A minibinder against a bacterial acyl-CoA thioesterase

The target is a bacterial acyl-CoA thioesterase.

Target sequence: MTHTHFPFQTGPLDVRDYECDLQGVVNNAVYLNYLEHARHQGLLELGLDFAALHEQGCDLVVTRSEVDYRQPLRSGDQFLVRTRVSRASRIRFAFDQVILRAADEQVMIEARIVGTGIIQTERGTRPGLPQILQDKLDEAGLV

Starting binder sequence: PTFREMAEELIDDIVDLIIWLRKRGMSKQEAVNSLIEAYEDFKEEDKDPDRQKEFLEILIKKAKKNIL

The predicted pose of the binder on its target:
Amino acid sequence: MTHTHFPFQTGPLDVRDYECDLQGVVNNAVYLNYLEHARHQGLLELGLDFAALHEQGCDLVVTRSEVDYRQPLRSGDQFLVRTRVSRASRIRFAFDQVILRAADEQVMIEARIVGTGIIQTERGTRPGLPQILQDKLDEAGLV
Amino acid sequence: PTFREMAEELIDDIVDLIIWLRKRGMSKQEAVNSLIEAYEDFKEEDKDPDRQKEFLEILIKKAKKNIL
């Protein structure tokens, strides 16, 4: 078994009180926001910006999210997000992400996020991985 | 993997994503245009006329079954 490294780390970030239920536990949907923020930060570290992709005729969209809720974050916690991006197929990307409690690095959430690009062409749109994303994945050795 | 197996996997993926987009507002004409673009992309990547023909045949078959 290969120990998989997550090259991108976001955080520490704070849990905010309004993100929690009455028991002080982070609502399950909120974790998707934490994961999305981290994906944006990871892509920026590769030199990719969603606004720049949009201007080049590509929007990245998520088609599937798989989330394991292992332990809840609570009000007052800080957390880290570690992110890896790869090709899931010729036309799909995947993000593997983990959310860690900052104090002890316990795994709170594990996720796999799968998507595609919506690429503008002369005839309209098509799904696929934009060339700039493929190039950046190749440059970083993320395949 | 044989060429046919690889082509069917790719085309299934393309068709699945087009179906997903159709459910989210992509028109039938846009879906047809996406299929045309997928074939044009394949032709640019692979210049073998026999493989181009086989790819197109599989694409049309799966598109008629699932999209058209």

All structures and binding outcomes described here are computational predictions, and none has been measured.

Step 1. With E37K+D41E in place, the binder is predicted to underperform the starting design. Both positions lie in the binder's second helix. E37 originally rests against target T121, R123 and R126 and forms a salt bridge with R123, while binder D41 pairs with target R126. The variant cannot be placed reliably on the target, so its new contacts are unknown. A lysine among these arginines plausibly turns attraction into repulsion, although this step cannot separate the two replacements. Neither is kept.

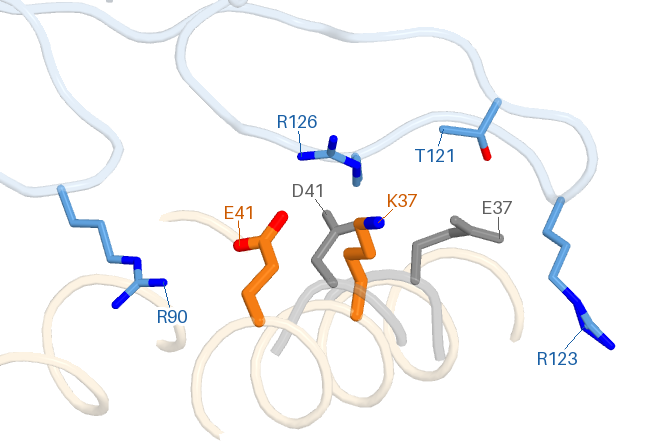
E37K+D41E near target R90, T121, R123 and R126, with old side chains in gray, new ones in orange and target residues in blue. Here and below, any dashes link polar atoms that lie close in one sampled model; some don't hold up in repeat predictions, and the text doesn't count them.

Step 2. The predicted effect of D13I+S34D is much weaker binding. In the starting design, D13 in the first helix hydrogen-bonds to target S89, lies against I91 and R92, and forms a salt bridge with R92. Binder S34, in the second helix, hydrogen-bonds to the backbone of target T125 and touches R126. No dependable binding geometry emerges for the variant. Isoleucine cannot supply the polar interactions of D13, which may explain the loss, but S34D could also contribute. Both replacements are dropped.

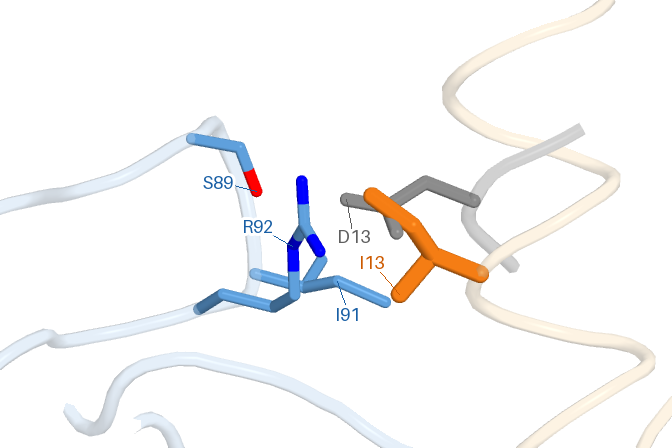
D13I beside target S89, I91 and R92.

Step 3. With M26Y introduced, the predicted affinity holds steady. M26 sits in a binder loop and only grazes target T125. Tyrosine lies against T125 and hydrogen-bonds to it, including to its backbone. Elsewhere, binder E37 gains a hydrogen bond to target T121, while binder I18 loses contact with target P127. The gains may be offset by that loss or by the cost of taking polar groups out of water. The starting design remains the best design so far.

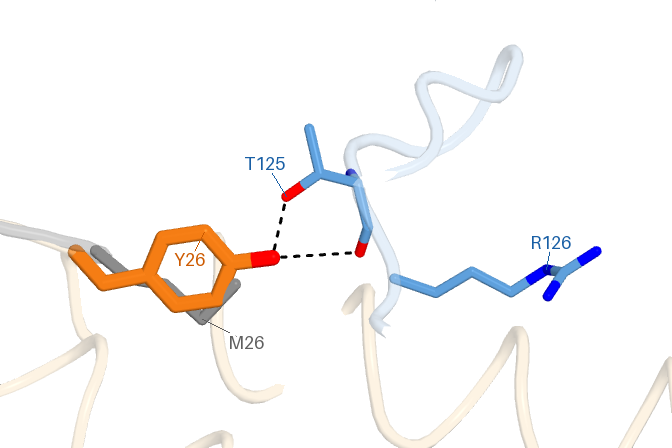
M26Y beside target T125 and R126.

Step 4. D13Y, applied alone, is expected to yield a far looser binder. The model no longer settles on a trustworthy complex. Tyrosine has a hydroxyl but no negative charge, so it cannot reproduce the salt bridge with target R92, and its ring is unlikely to preserve the hydrogen bond to S89. This single replacement shows how heavily the prediction depends on position 13, and D13 stays.

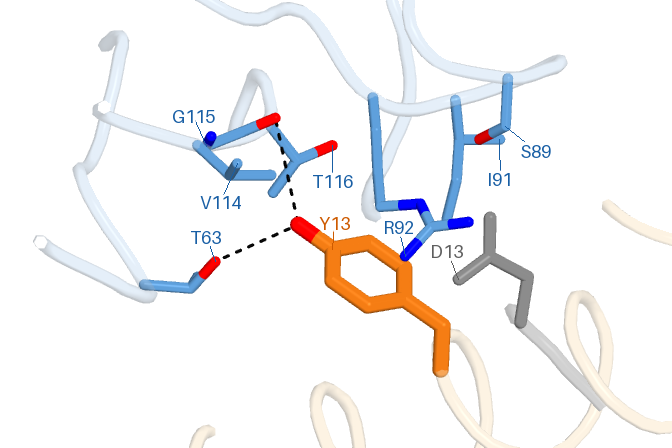
D13Y with surrounding target residues, including S89, I91, R92 and T116.

Step 5. With W20N in place, the binder is predicted to fall short of the best design so far. W20, in the first helix, lays its ring against V61 and T63 on a target strand. With asparagine, the binder's placement becomes uncertain. A small polar amide is probably a poor cover for the nonpolar parts of these side chains. W20 is retained.

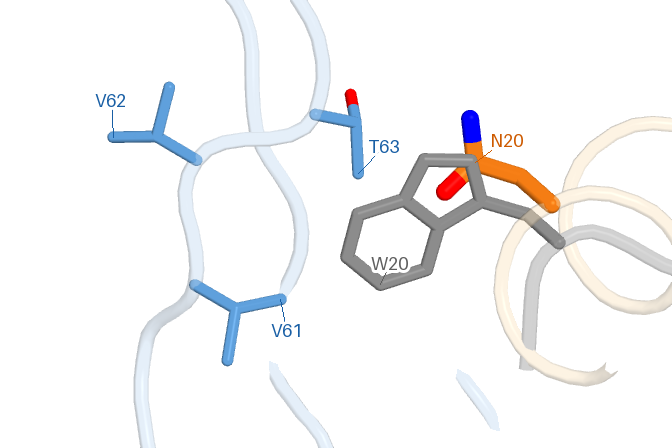
W20N beside target V61, V62 and T63.

Step 6. The expected effect of E37M is that binding becomes neither stronger nor weaker. Methionine gives up the salt bridge to target R123 and the contact with T121, and lies along R123, G124 and R126. Binder E40 now pairs with R123 instead. Binder I14 and I18 lose their contacts with target I91 and P127, respectively, and binder N33 loses its hydrogen bond to the R123 backbone. The charge at position 37 appears dispensable, perhaps helped here by a neighboring acid, but the replacement is not adopted.

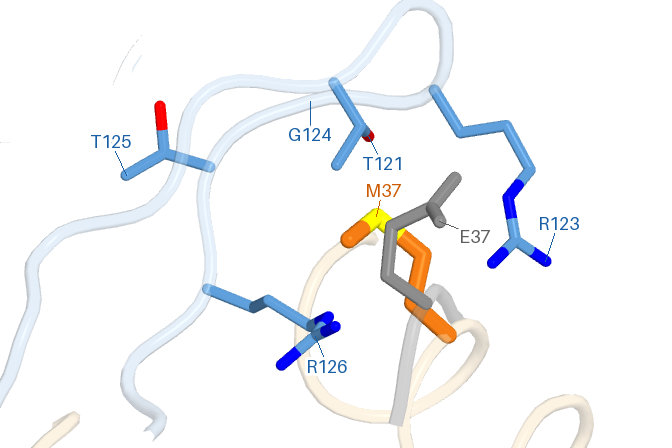
E37M beside the target segment containing T121, R123, G124, T125 and R126.

Step 7. With D41E introduced alone, the computed affinity is essentially unchanged. Glutamate is one methylene longer than aspartate and makes the same salt bridge with target R126, whose flexible side chain can presumably accommodate either length. This points to E37K as the likelier cause of the loss in step 1, although an effect of the combination is not excluded. D41 stays.

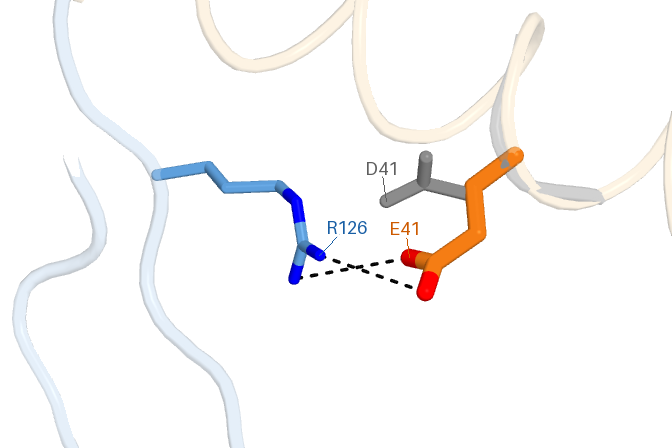
D41E beside target R126.

Step 8. D13S is predicted to yield a much looser binder. Serine is small and can form hydrogen bonds, yet the variant again has no reliable position on the target. Since a small side chain fares as poorly as a large one, crowding alone is an unlikely explanation. The more probable cause is loss of the carboxylate, which engages target S89 and R92 together. The replacement is discarded.

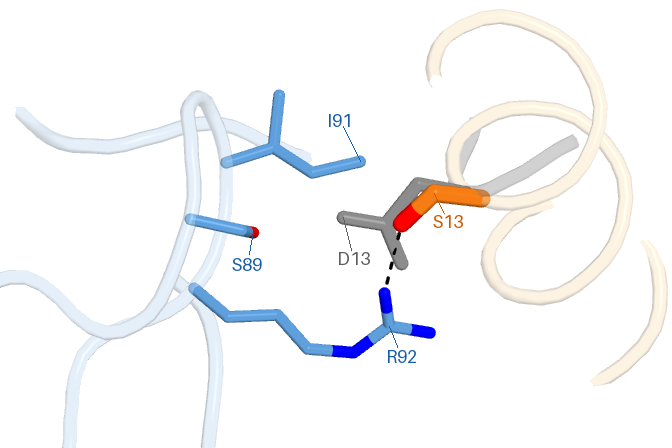
D13S beside target S89, I91 and R92.

Step 9. With S34W+E45W in place, the modelled binder matches the best design so far. Like the serine, W34 hydrogen-bonds to the backbone of target T125 and touches R126. It adds a further hydrogen bond to T125 and spreads over I118, T125 and P127. At position 45, also in the second helix, tryptophan trades a salt bridge with target R90 for close contact with it. Binder D13 gains a backbone hydrogen bond to target R92, but binder I18, L21 and I36 lose their contacts with target P127, I118 and R123, respectively. The new contacts may largely substitute for old ones, and the separate effects are unresolved. Neither replacement is carried forward.

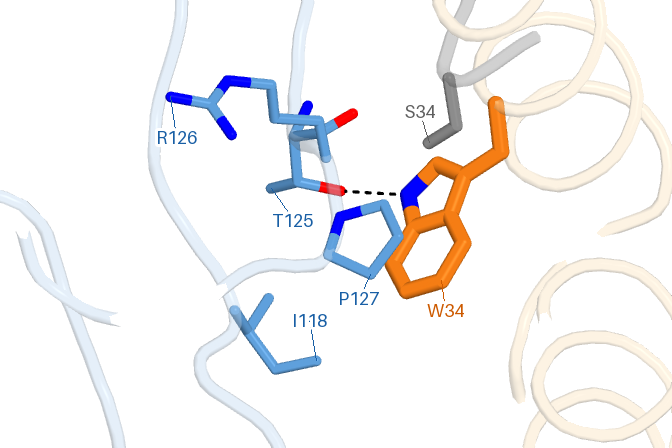
S34W beside target I118, T125, R126 and P127.

Step 10. The computed effect of E37F is to leave binding strength about where it was. Of the glutamate's target partners, phenylalanine keeps only R126. Binder D41 switches its salt bridge from target R126 to R90, binder E30 gains a hydrogen bond to T125, and binder D13 gains a backbone hydrogen bond to R92. Binder I18 and I36 lose their contacts with target P127 and R123. As with methionine, the interface seems to rearrange around a neutral residue without net benefit, so E37 stays.

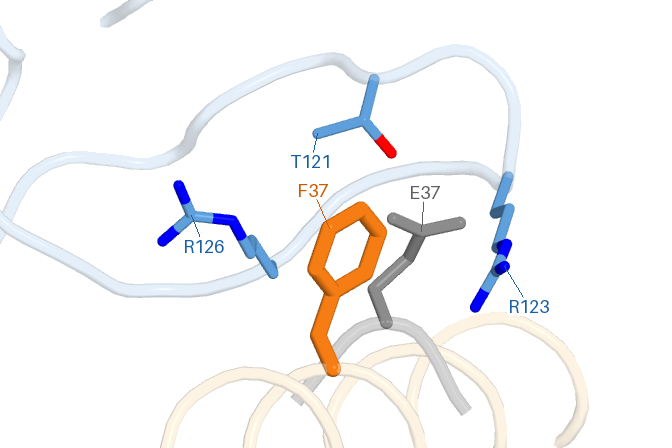
E37F beside target T121, R123 and R126.

Step 11. With W20Y introduced, the predicted affinity falls. The tryptophan's contacts with target V61 and T63 give way to a complex too uncertain to interpret. An aromatic ring alone therefore appears insufficient. One possibility, consistent with the asparagine result, is that a polar side-chain oxygen finds no suitable partner on this patch. The starting design is still the best design so far.

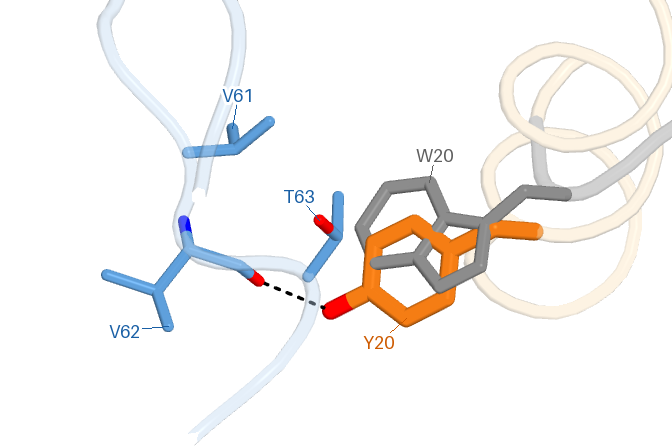
W20Y beside target V61, V62 and T63.

Step 12. A38F is predicted to yield a tighter binder. A38, in the second helix, makes no consistent contact with the target, whereas phenylalanine reaches I91, R126 and P127. The ring probably fills unused space, burying nonpolar surface on the isoleucine and proline while lying against the arginine. Nearby, binder E37 moves its salt bridge from target R123 to R126 and gains a hydrogen bond to T121, and binder I36 loses contact with R123. Unlike the aromatic replacements at positions 34, 37 and 45, this one takes the place of a residue with no steady role in the interface. A38F is carried forward as the best design so far.

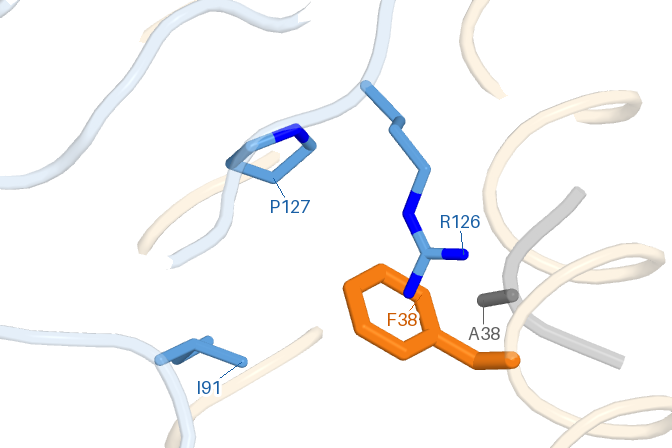
A38F beside target I91, R126 and P127.

Step 13. With D13Q+I18L added, the binder is predicted to perform far worse than the A38F design. Glutamine removes the charge that pairs with target R92, and leucine changes the branching of a first-helix side chain that touches target P127. The resulting arrangement is too uncertain to assign contacts. Earlier replacements of D13 make D13Q the likelier cause, but the effect of I18L alone is unknown. Both are dropped.

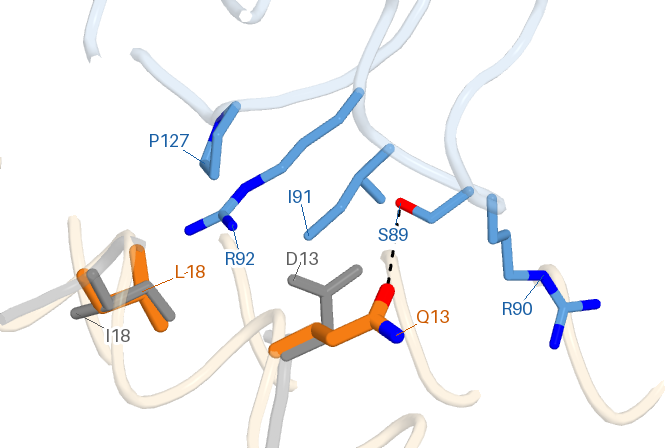
D13Q+I18L near target S89, R90, I91, R92 and P127.

Step 14. The predicted effect of L10Y+R51E is stronger binding than with A38F alone. In the first helix, Y10 lies against target R90, as the leucine did. Position 51, in the third helix, has no steady target contact as either arginine or glutamate. The contacts thus do not explain the gain. Tyrosine could offer a cation–π interaction with R90, and R51E could improve long-range attraction to this arginine-rich site, but neither replacement is tested alone. Both join A38F in the best design so far.

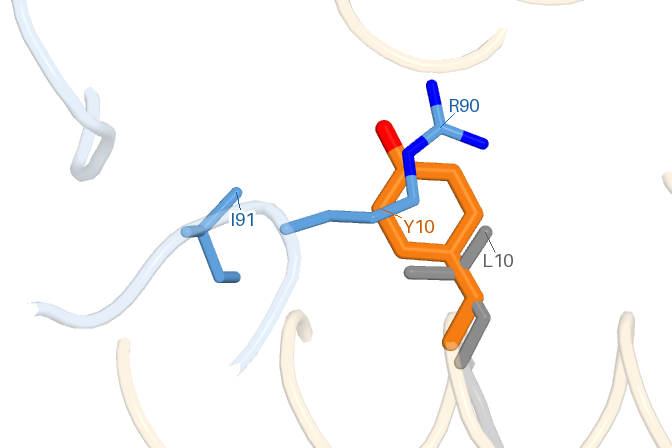
L10Y beside target R90 and I91.

Step 15. With P1M+W20F introduced, the expected affinity stays level with that of the best design so far. Position 1, at the binder's N terminus, makes no lasting target contact before or after. F20 keeps the contact with target T63 but no longer reaches V61. Phenylalanine may be tolerated because it offers a broad nonpolar face without tyrosine's hydroxyl, although the tyrosine was tested in the starting design rather than this one. Neither replacement is kept.

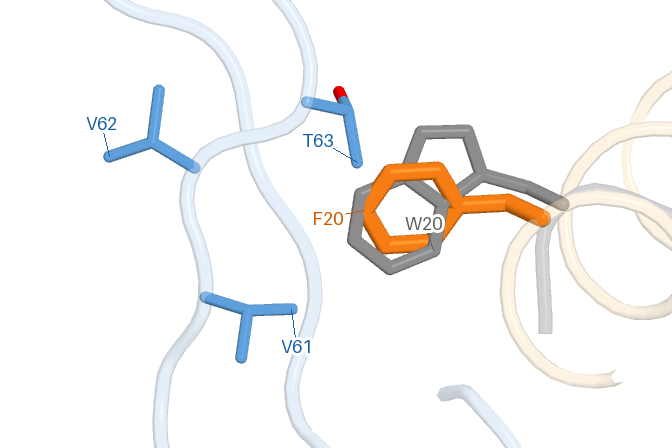
W20F, from the P1M+W20F variant, beside target V61, V62 and T63.

Step 16. W20F, applied alone, is predicted to yield a binder equivalent to the best design so far. The ring again touches target T63 and leaves V61. This suggests that P1M was not masking a loss in step 15 and that the V61 contact is dispensable in this design. With no gain from the replacement, W20 stays.

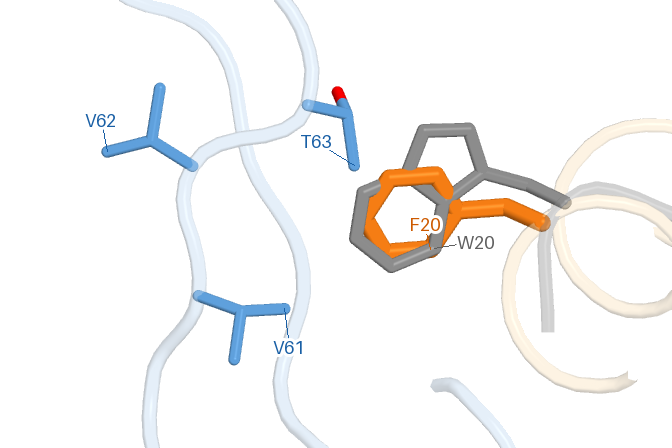
W20F alone beside target V61, V62 and T63.

The best design overall is that of step 14, carrying L10Y+A38F+R51E. It is predicted to bind far better than the starting design, and its interface is modelled with confidence.

Final binder sequence: PTFREMAEEYIDDIVDLIIWLRKRGMSKQEAVNSLIEFYEDFKEEDKDPDEQKEFLEILIKKAKKNIL

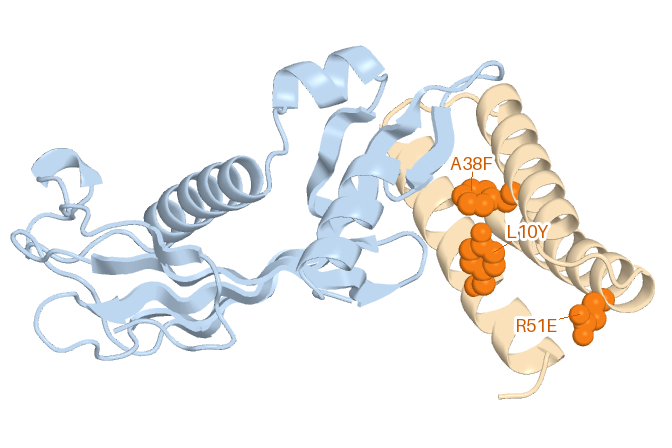
The final complex, with the target in pale blue, the binder in pale orange and the L10Y, A38F and R51E side chains as orange spheres.

Against this target, the predictions favor a binder that covers a nonpolar patch and offers acidic side chains to the surrounding arginines. The clearest requirement is aspartate at binder position 13, facing target S89 and R92: every variant lacking it fares far worse. Binder I14, L17, I18 and L21 provide the aliphatic surface over target I91, T116, I118 and P127, and phenylalanine at position 38 extends that cover across I91, R126 and P127. Position 20 favors tryptophan or phenylalanine against target T63. Binder Y10, against target R90, and the more remote E51 are favored as a pair.

The second helix is more permissive in its polar contacts. Binder E30 and N33 hydrogen-bond to target T125 and the R123 backbone, E37 and D41 pair with target R126, and E45 pairs with R90. Position 41 accepts either acid, and position 37 also accepts methionine or phenylalanine. The predictions argue against removing the charge at position 13, placing asparagine or tyrosine at position 20 and, less certainly, placing lysine at position 37. They also show no benefit from bulky replacements that gain contacts while existing ones are lost.